Substitutions in a nanobody designed against a Methanothrix PqqD family protein

The starting design is a 115-residue nanobody (VHH), modelled with all three of its complementarity-determining regions (CDRs) against a largely helical surface of a PqqD family protein from Methanothrix. All structures and changes in binding described here are computed, not measured. Residues are numbered sequentially along each chain, not by an antibody scheme.

Target sequence: MDTKETIHKCSNIKRRDTGSHLILFSLDTGMLLEFNFTAKFIWDICDGRTVEDIQALYAQEFEIGMDDAKSDVEDIIQILKTKGYVS

Starting design: QVQLQESGGGLVQAGGSLRLSCAVSGISVRRAVTYWYRQAPGKQRELVAIIYIKGNTEYADSAKGRFTISRDNTKNTVYLQMDNLKPEDTAVYYCNAEHLIGSYWGQGTQVTVSS

The two are predicted to dock like this:
């Protein structure tokens, strides 16, 4: 994954915050994803940022080592791209 | 490939103590939020304790002051120390770990508290 790539949220995504989790519903695909609060953090900060910047913010927020943060962020961004939530 | 396995349950007298273990493989407990739940026969499963990624904790009212959730990142294991046990604590205890969008459960361990 190109870590200098800028992430953009797709349109037509409906958001429901349940407190501890986030539910995203895509009007285009009919798909629903449920995120725990670490994935919720990534979604809430990802729009208009590079993958590299997202990784740094995530590592800082959760006090996680940079290698683990890179892995977690790349995994969730790849899922979001594949399922049509970000571009 | 993520697996959780609880152990440490058993029969104990009221007022006694047990330590439950949740051994985790396939993910690091440092990168997950881990929960202990319990379910008594004929009752709904209820939350007991939470340990968050940064290590801060929360407890159900029924557990406060008696139970302690903790984590050993080297052993990749989450614990529930249960002190001053009561018959109403009798239940199957489950650990649950959540990482990103994944949610993973153990098989449960029986705790029986006799009067």
């Amino acid at each position: 994954m190109d870590t200098k790539e800028t992430i953009h949220k797709c349109s037509n995504i409906k958001r429901r915050d349940t407190g501890s989790h986030l539910i995203l519903f895509s009007l285009d695909t009919g798909m629903l994803l449920e995120f725990n609060f670490t994935a919720k953090f990534i979604w809430d900060i990802c729009d208009g940022r590079t993958v590299e910047d997202i990784q740094a913010l995530y590592a800082q927020e959760f006090e996680i080592g940079m290698d683990d943060a890179k892995s977690d962020v790349e995994d969730i961004i790849q899922i979001l791209k594949t399922k049509g939530y970000v571009s | 490939q993520v697996q959780l396995q609880e152990s440490g349950g058993g029969l104990v007298q009221a007022g006694g103590s047990l330590r439950l273990s949740c051994a985790v493989s396939g993910i690091s407990v440092r990168r997950a939020v881990t929960y202990w739940y319990r379910q008594a026969p004929g009752k709904q499963r209820e939350l007991v304790a939470i340990i968050y990624i940064k290590g801060n904790t929360e407890y159900a009212d029924s557990a406060k002051g008696r139970f302690t959730i903790s984590r050993d990142n080297t052993k990749n294991t989450v614990y529930l120390q249960m002190d001053n046990l009561k018959p109403e604590d009798t239940a199957v205890y489950y650990c649950n770990a959540e990482h990103l969008i994944g949610s993973y459960w153990g098989q449960g361990t029986q705790v029986t508290v006799s009067s």

In CDR1, Arg30 hydrogen-bonds to the backbone of target Glu63, Arg31 forms salt bridges with target Asp68 and Asp72, and Val33 touches target Phe37. CDR2 lies against target Phe37, Thr38 and the stretch from Phe62 to Ile64. CDR3 reaches target His21, Phe35, Asn36, Asp72 and Ile79. Each candidate is made from, and compared with, the best design so far, called the reference.

Introducing R31Y/I53P into the binder greatly decreases its predicted affinity. The candidate cannot be placed reliably on the target. Tyrosine removes the CDR1 charge that pairs with target Asp68 and Asp72, while proline replaces a CDR2 side chain resting on target Thr38, Phe62 and Ile64. This candidate cannot separate their effects.

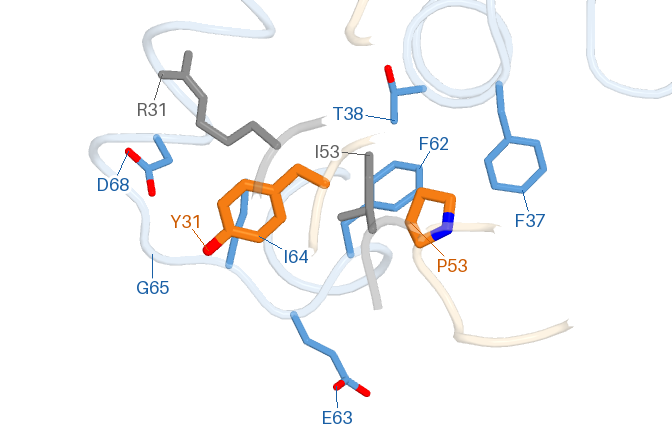
R31Y/I53P near target Phe37, Thr38, Phe62, Ile64 and Asp68, with old side chains in gray, new ones in orange and target residues in blue. The close-ups each come from a single predicted structure, whose polar contacts are dashed; the text follows the consensus of the predictions, so the two can differ.

Introduced into the binder, A32L/V33D improves predicted binding and becomes the reference. In CDR1, Asp33 trades valine's nonpolar contact with target Phe37 for a hydrogen bond to that residue's backbone, an interaction well suited to a carboxylate. Binder Lys54 also leaves target Glu63 and forms a salt bridge with Glu61. Position 32 has no consistent target contact before or after, so Asp33 is the likelier contributor, although neither substitution is isolated.

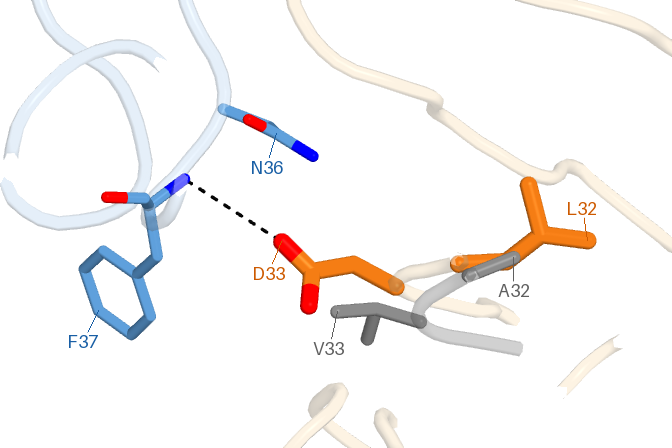
A32L/V33D beside target Asn36 and Phe37.

With E98D/L100Y in CDR3, predicted binding is far down on the reference. No dependable binding mode emerges. In the reference, binder Glu98 hydrogen-bonds to target His21, and binder Leu100 sits among target Ala39, Asp72 and Ile76 while its backbone bonds to Asn36. Aspartate may be too short for the first role, or tyrosine too bulky for the second.

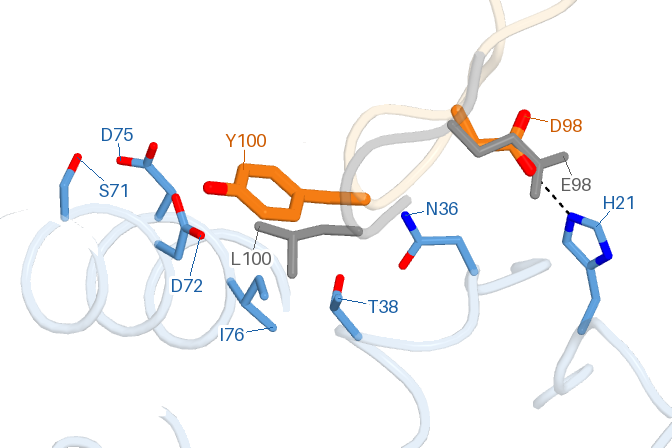
E98D/L100Y with target His21, Asn36, Asp72 and Ile76.

Variant I101R is predicted to be strongly affinity-lowering. Its position on the target becomes uncertain. Ile101 in CDR3 occupies a hydrophobic patch formed by target Phe35, Ile76 and Ile79, where a long, charged side chain would probably pay for shedding water without finding a partner.

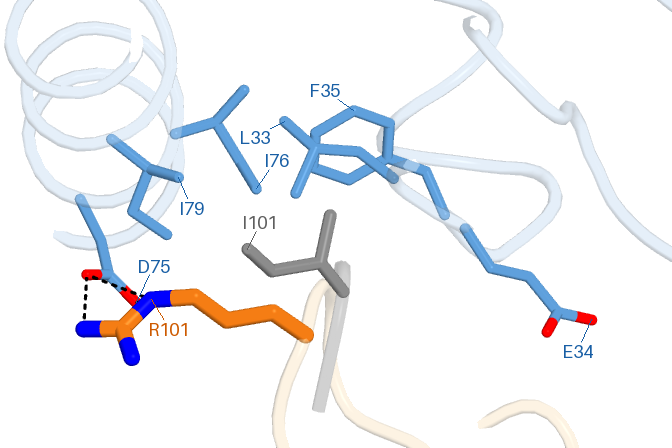
I101R with target Phe35, Ile76 and Ile79.

For the Y52I variant, the modelled interface binds worse. Tyr52 in CDR2 makes no lasting target contact in the reference, whereas isoleucine touches target Phe37. The contacts do not explain the decline, and they show that an added hydrophobic contact need not be a gain.

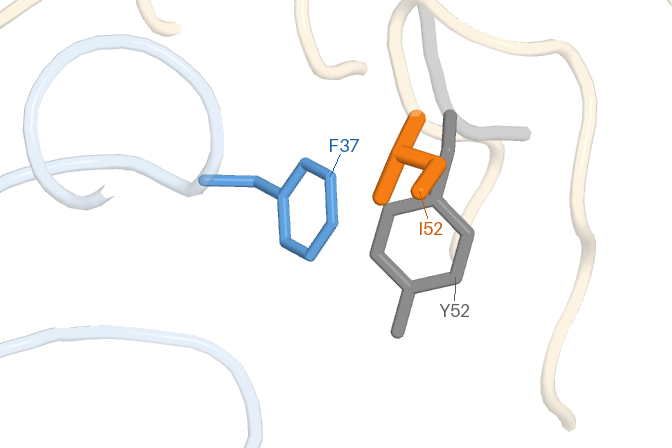
Y52I beside target Phe37.

For the D33P variant, the predicted strength of binding shrinks sharply. Proline touches target Phe37 but cannot keep aspartate's hydrogen bond to its backbone. Binder Arg30 also loses its bond to target Glu63, and binder Ile53 leaves target Thr38 and Phe62. These wider losses suggest that the substitution disturbs the seating of both CDR1 and CDR2.

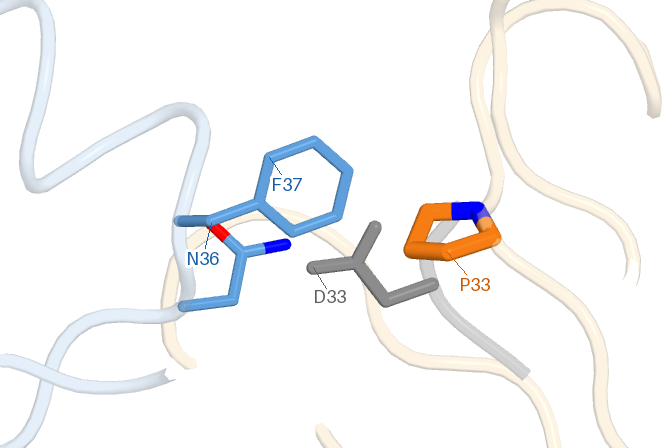
D33P beside target Asn36 and Phe37.

Introducing Y52K into the binder leaves its predicted affinity about unchanged, and the reference is retained. Like tyrosine, lysine stays clear of the target. Nearby, binder Lys54 exchanges close contact with target Glu61 for a hydrogen bond to its backbone. The aromatic ring at position 52 therefore appears dispensable.

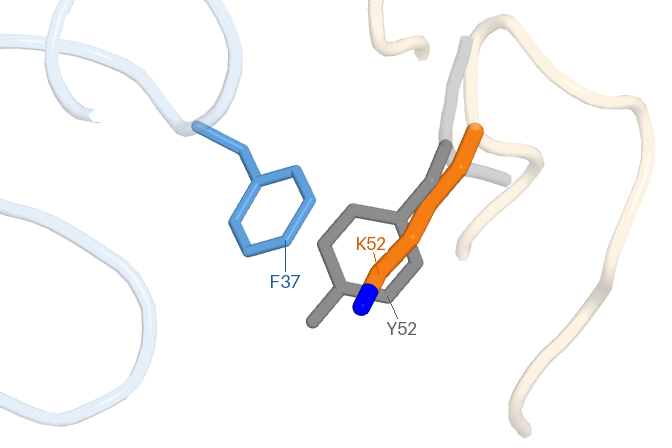
Y52K near target Phe37.

Introduced alone, R31Y is a major setback for predicted binding. The candidate has no well-defined pose. Tyrosine cannot reproduce the salt bridges from Arg31 to target Asp68 and Asp72, which suggests that charge pairing with this acidic helix anchors CDR1. This substitution could by itself account for the result with R31Y/I53P.

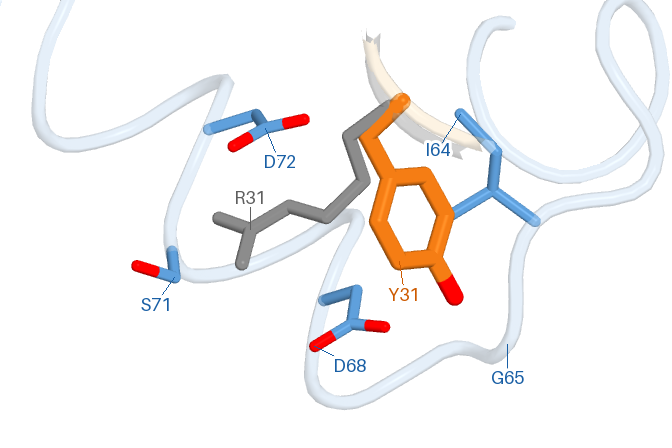
R31Y, laid onto the earlier design's pose, with target Ile64, Asp68 and Asp72.

With D33N/Y52F/H99N/L100N, predicted binding falls far below the reference. No trustworthy complex is obtained. Asn33 removes the charge from the group bonded to the backbone of target Phe37, Asn99 replaces a histidine bonded to target Asp72, and Asn100 puts a polar amide where leucine meets target Ala39 and Ile76. Phe52 alters a position that was not in contact. The loss cannot be assigned to any one of them.

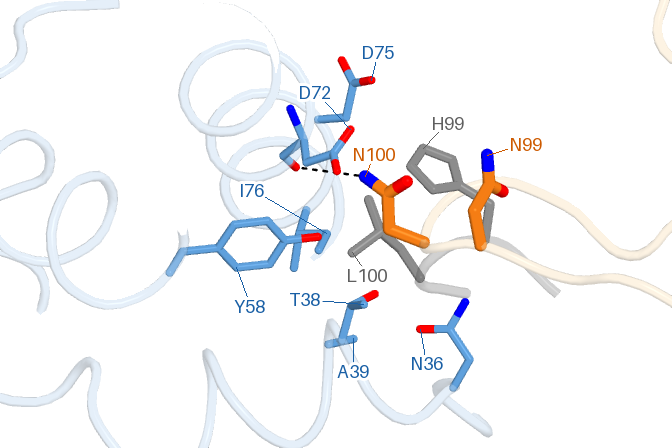
H99N and L100N with target Asn36, Ala39, Asp72 and Ile76.

Variant Y52H/I53L/E98D/I101L is computed to be strongly affinity-lowering. Asp98 only grazes target His21 and Asn36, losing the hydrogen bonds that glutamate made. Leu53 keeps target Thr38 and Phe62 but loses Ile64, and binder Arg30 switches from target Glu63 to a salt bridge with Asp68. His52 stays off the target, while Leu101 preserves isoleucine's hydrophobic contacts. The shorter acid at position 98 is a plausible cause, though it is not tested alone.

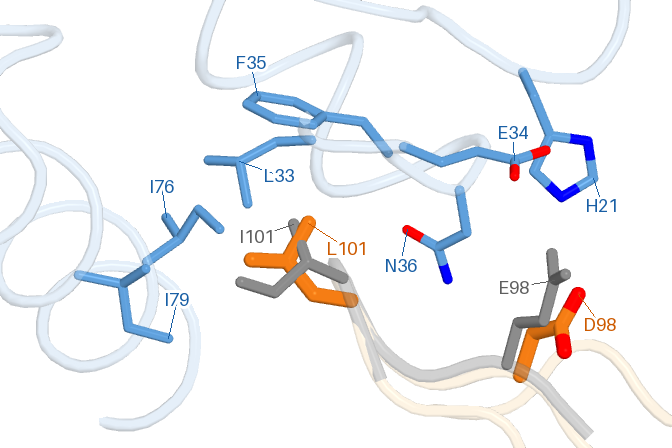
E98D and I101L with target His21, Phe35, Asn36, Ile76 and Ile79.

For the R30S/Y35R/Y52L/G102D variant, the modelled interface binds better, and this candidate becomes the reference. Leu52 gains contact with target Phe37. In CDR1, Arg35 brushes target Ser20 and His21, where tyrosine brushed only His21, and Ser30 gives up the bond to target Glu63. Asp102 in CDR3 makes no persistent contact, and the backbone of binder Glu98 loses its bond to target Asn36. These contacts do not clearly explain the gain. Leu52 cannot simply be credited, since Ile52 also reached Phe37 and fared worse.

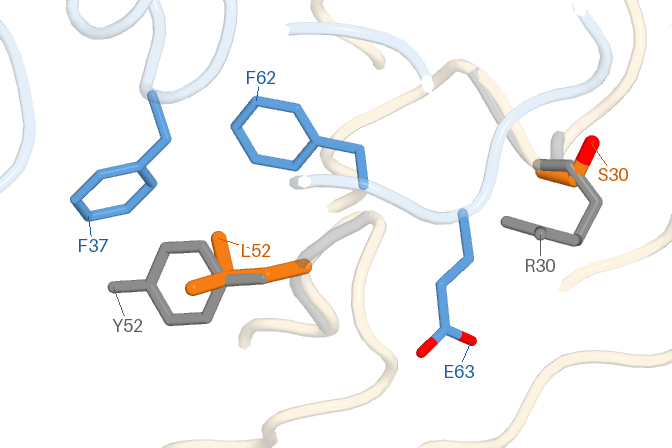
R30S and Y52L with target Phe37, Phe62 and Glu63.

For the R31F/E98L variant, the predicted strength of binding drops steeply. Phe31 touches target Ile64 but has no salt bridges to Asp68 and Asp72. Leu98 rests on target Glu34 and Asn36, with a backbone bond to the latter, but loses the hydrogen bond to His21. Elsewhere, binder Arg35 gains a salt bridge with target Glu34, while binder Asp33, Ile53 and Lys54 lose interactions with target Asn36, Phe62 and Glu61, respectively. The new contacts, largely nonpolar, apparently cannot make up for the lost polar pairings.

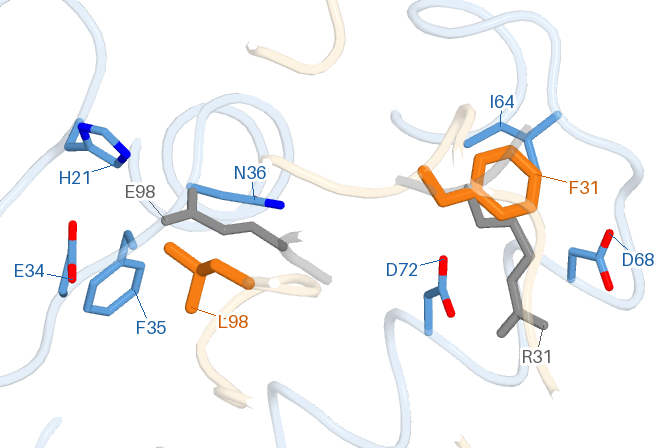
R31F/E98L with target His21, Glu34, Asn36, Ile64, Asp68 and Asp72.

Introducing I53P into the binder greatly increases its predicted affinity, and the substitution is carried into the reference. Proline keeps isoleucine's contacts with target Thr38 and Phe62 and adds Phe37. Binder Arg31 now touches target Ile64, and binder Asp33 lies against target Asn36 and regains its bond to the Phe37 backbone, although binder Ile101 leaves target Ile76. The compact ring may fit the aromatic surface more closely while stiffening CDR2. Its earlier pairing with R31Y may have masked this benefit, though the surrounding sequence also differed.

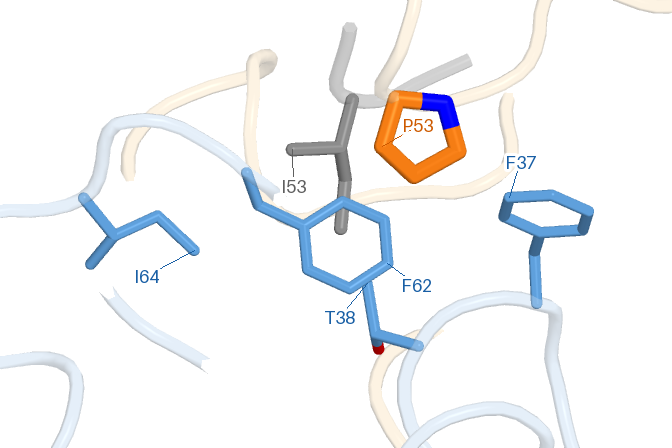
I53P with target Phe37, Thr38, Phe62 and Ile64.

Introduced into this binder, D33W is a large setback for predicted binding. The candidate does not settle into a clear pose. Asp33 fits closely against target Asn36 and Phe37, hydrogen-bonding to both, and a bulky indole probably can neither fit that space nor accept those bonds.

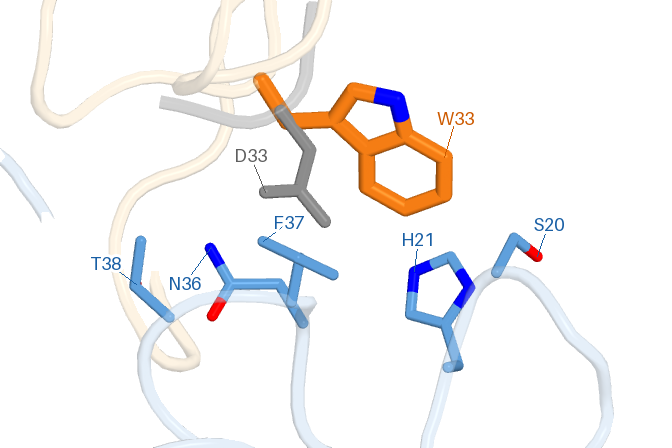
D33W with target Ser20, His21, Asn36 and Phe37.

With R31Q/L100F, predicted binding is far down on the reference. The placement of the binder is unresolved. Glutamine is polar but lacks the charge that pairs Arg31 with target Asp68 and Asp72, and phenylalanine may crowd the site that leucine fills beside target Ala39 and Ile76. Either could be responsible.

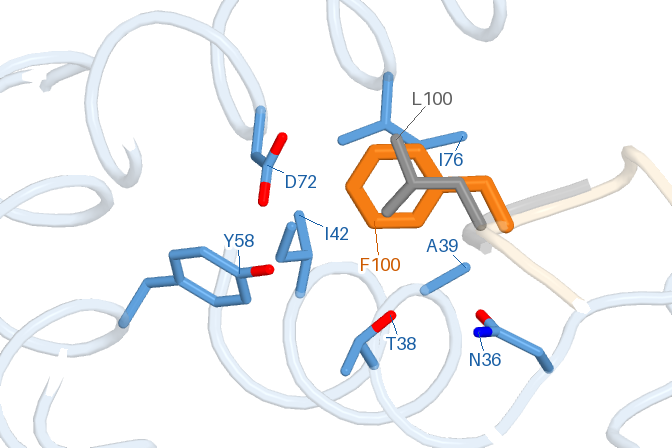
L100F with target Asn36, Ala39, Asp72 and Ile76.

Variant R35Q/I101D is predicted to be strongly affinity-lowering. In the current reference, binder Arg35 hydrogen-bonds to the backbone of target Ser20, and glutamine loses that contact. Asp101 still touches target Phe35 but no longer reaches Ile79. The result is consistent with I101R in suggesting that this patch disfavors charge, although the change at binder position 35 may contribute.

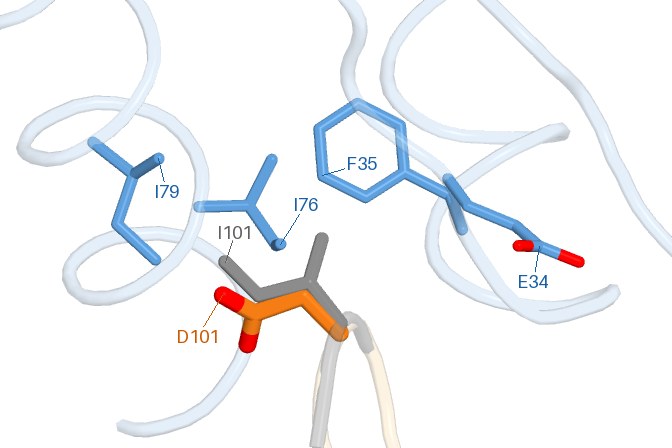
I101D with target Glu34, Phe35, Ile76 and Ile79.

For the D33N/R35Q/P53T/L100Y variant, the modelled interface binds far worse. No credible pose is found. The substitutions alter the binder's hydrogen-bonding groups facing target Asn36, Phe37 and Ser20, remove the proline ring beside target Phe62, and enlarge the residue next to target Ile76. With every CDR changed, the cause remains open.

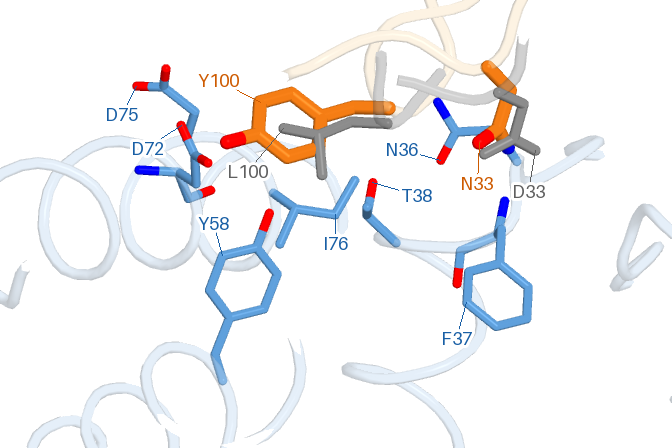
D33N and L100Y with target Asn36, Phe37, Asp72 and Ile76.

For the D33S variant, the predicted strength of binding shrinks sharply. The binder's position is again poorly defined. Serine can form hydrogen bonds, but it is shorter than aspartate and uncharged, and probably cannot engage both target Asn36 and the Phe37 backbone. Being small and polar does not appear sufficient here.

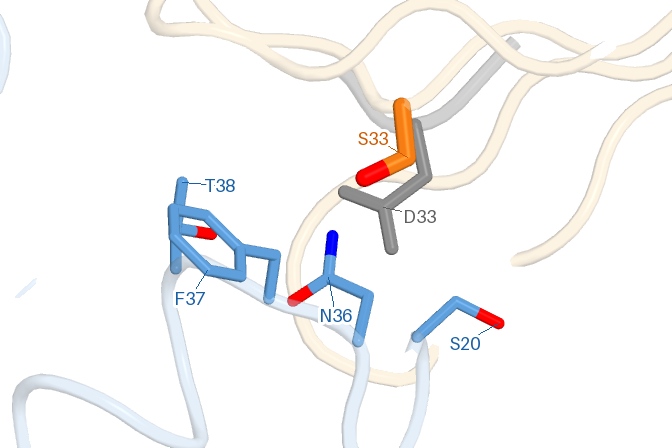
D33S with target Ser20, Asn36, Phe37 and Thr38.

The best design overall is the I53P candidate, which carries R30S/A32L/V33D/Y35R/Y52L/I53P/G102D relative to the start. It is predicted to bind far better than the starting design, and its interface is modelled with confidence.

Final design: QVQLQESGGGLVQAGGSLRLSCAVSGISVSRLDTRWYRQAPGKQRELVAIILPKGNTEYADSAKGRFTISRDNTKNTVYLQMDNLKPEDTAVYYCNAEHLIDSYWGQGTQVTVSS

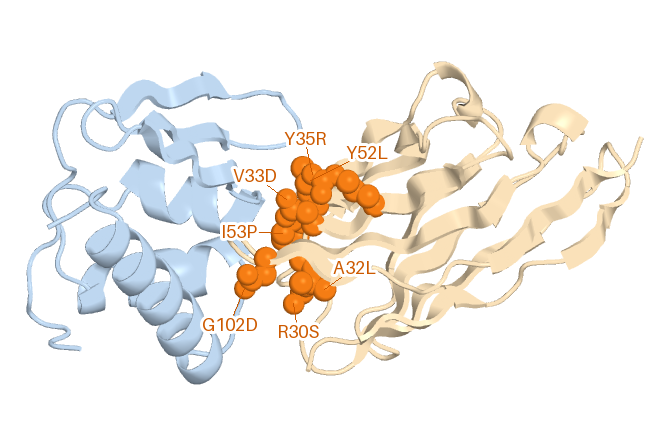
The whole final complex, with the target in pale blue, the binder in pale orange and side chains that differ from the start as orange spheres.

Against this target, the predictions favor a binder whose charged and hydrophobic groups each meet a matching patch. In CDR1, they favor arginine at position 31, facing target Asp68 and Asp72, and aspartate at position 33, bonded to target Asn36 and the Phe37 backbone. In CDR2, they favor proline at position 53 against target Phe37, Thr38 and Phe62, with Lys54 retained beside target Glu61. In CDR3, they favor an aliphatic residue at position 101 over target Phe35 and Ile79. They also support keeping Glu98 for target His21, His99 for target Asp72, and Leu100 for target Ala39 and Ile76, although these positions are varied only in combinations. Binder Arg35 and Leu52 contribute contacts, but their individual value is unresolved.

The predictions argue against removing the charge at binder position 31, replacing Asp33 with proline, tryptophan or serine, and placing a charge at position 101. Less directly, they disfavor a shorter or nonpolar residue at position 98 and an aromatic or polar one at position 100. They favor new hydrophobic contact where it leaves the salt bridges and hydrogen bonds intact, and even then the outcome depends on the particular side chain.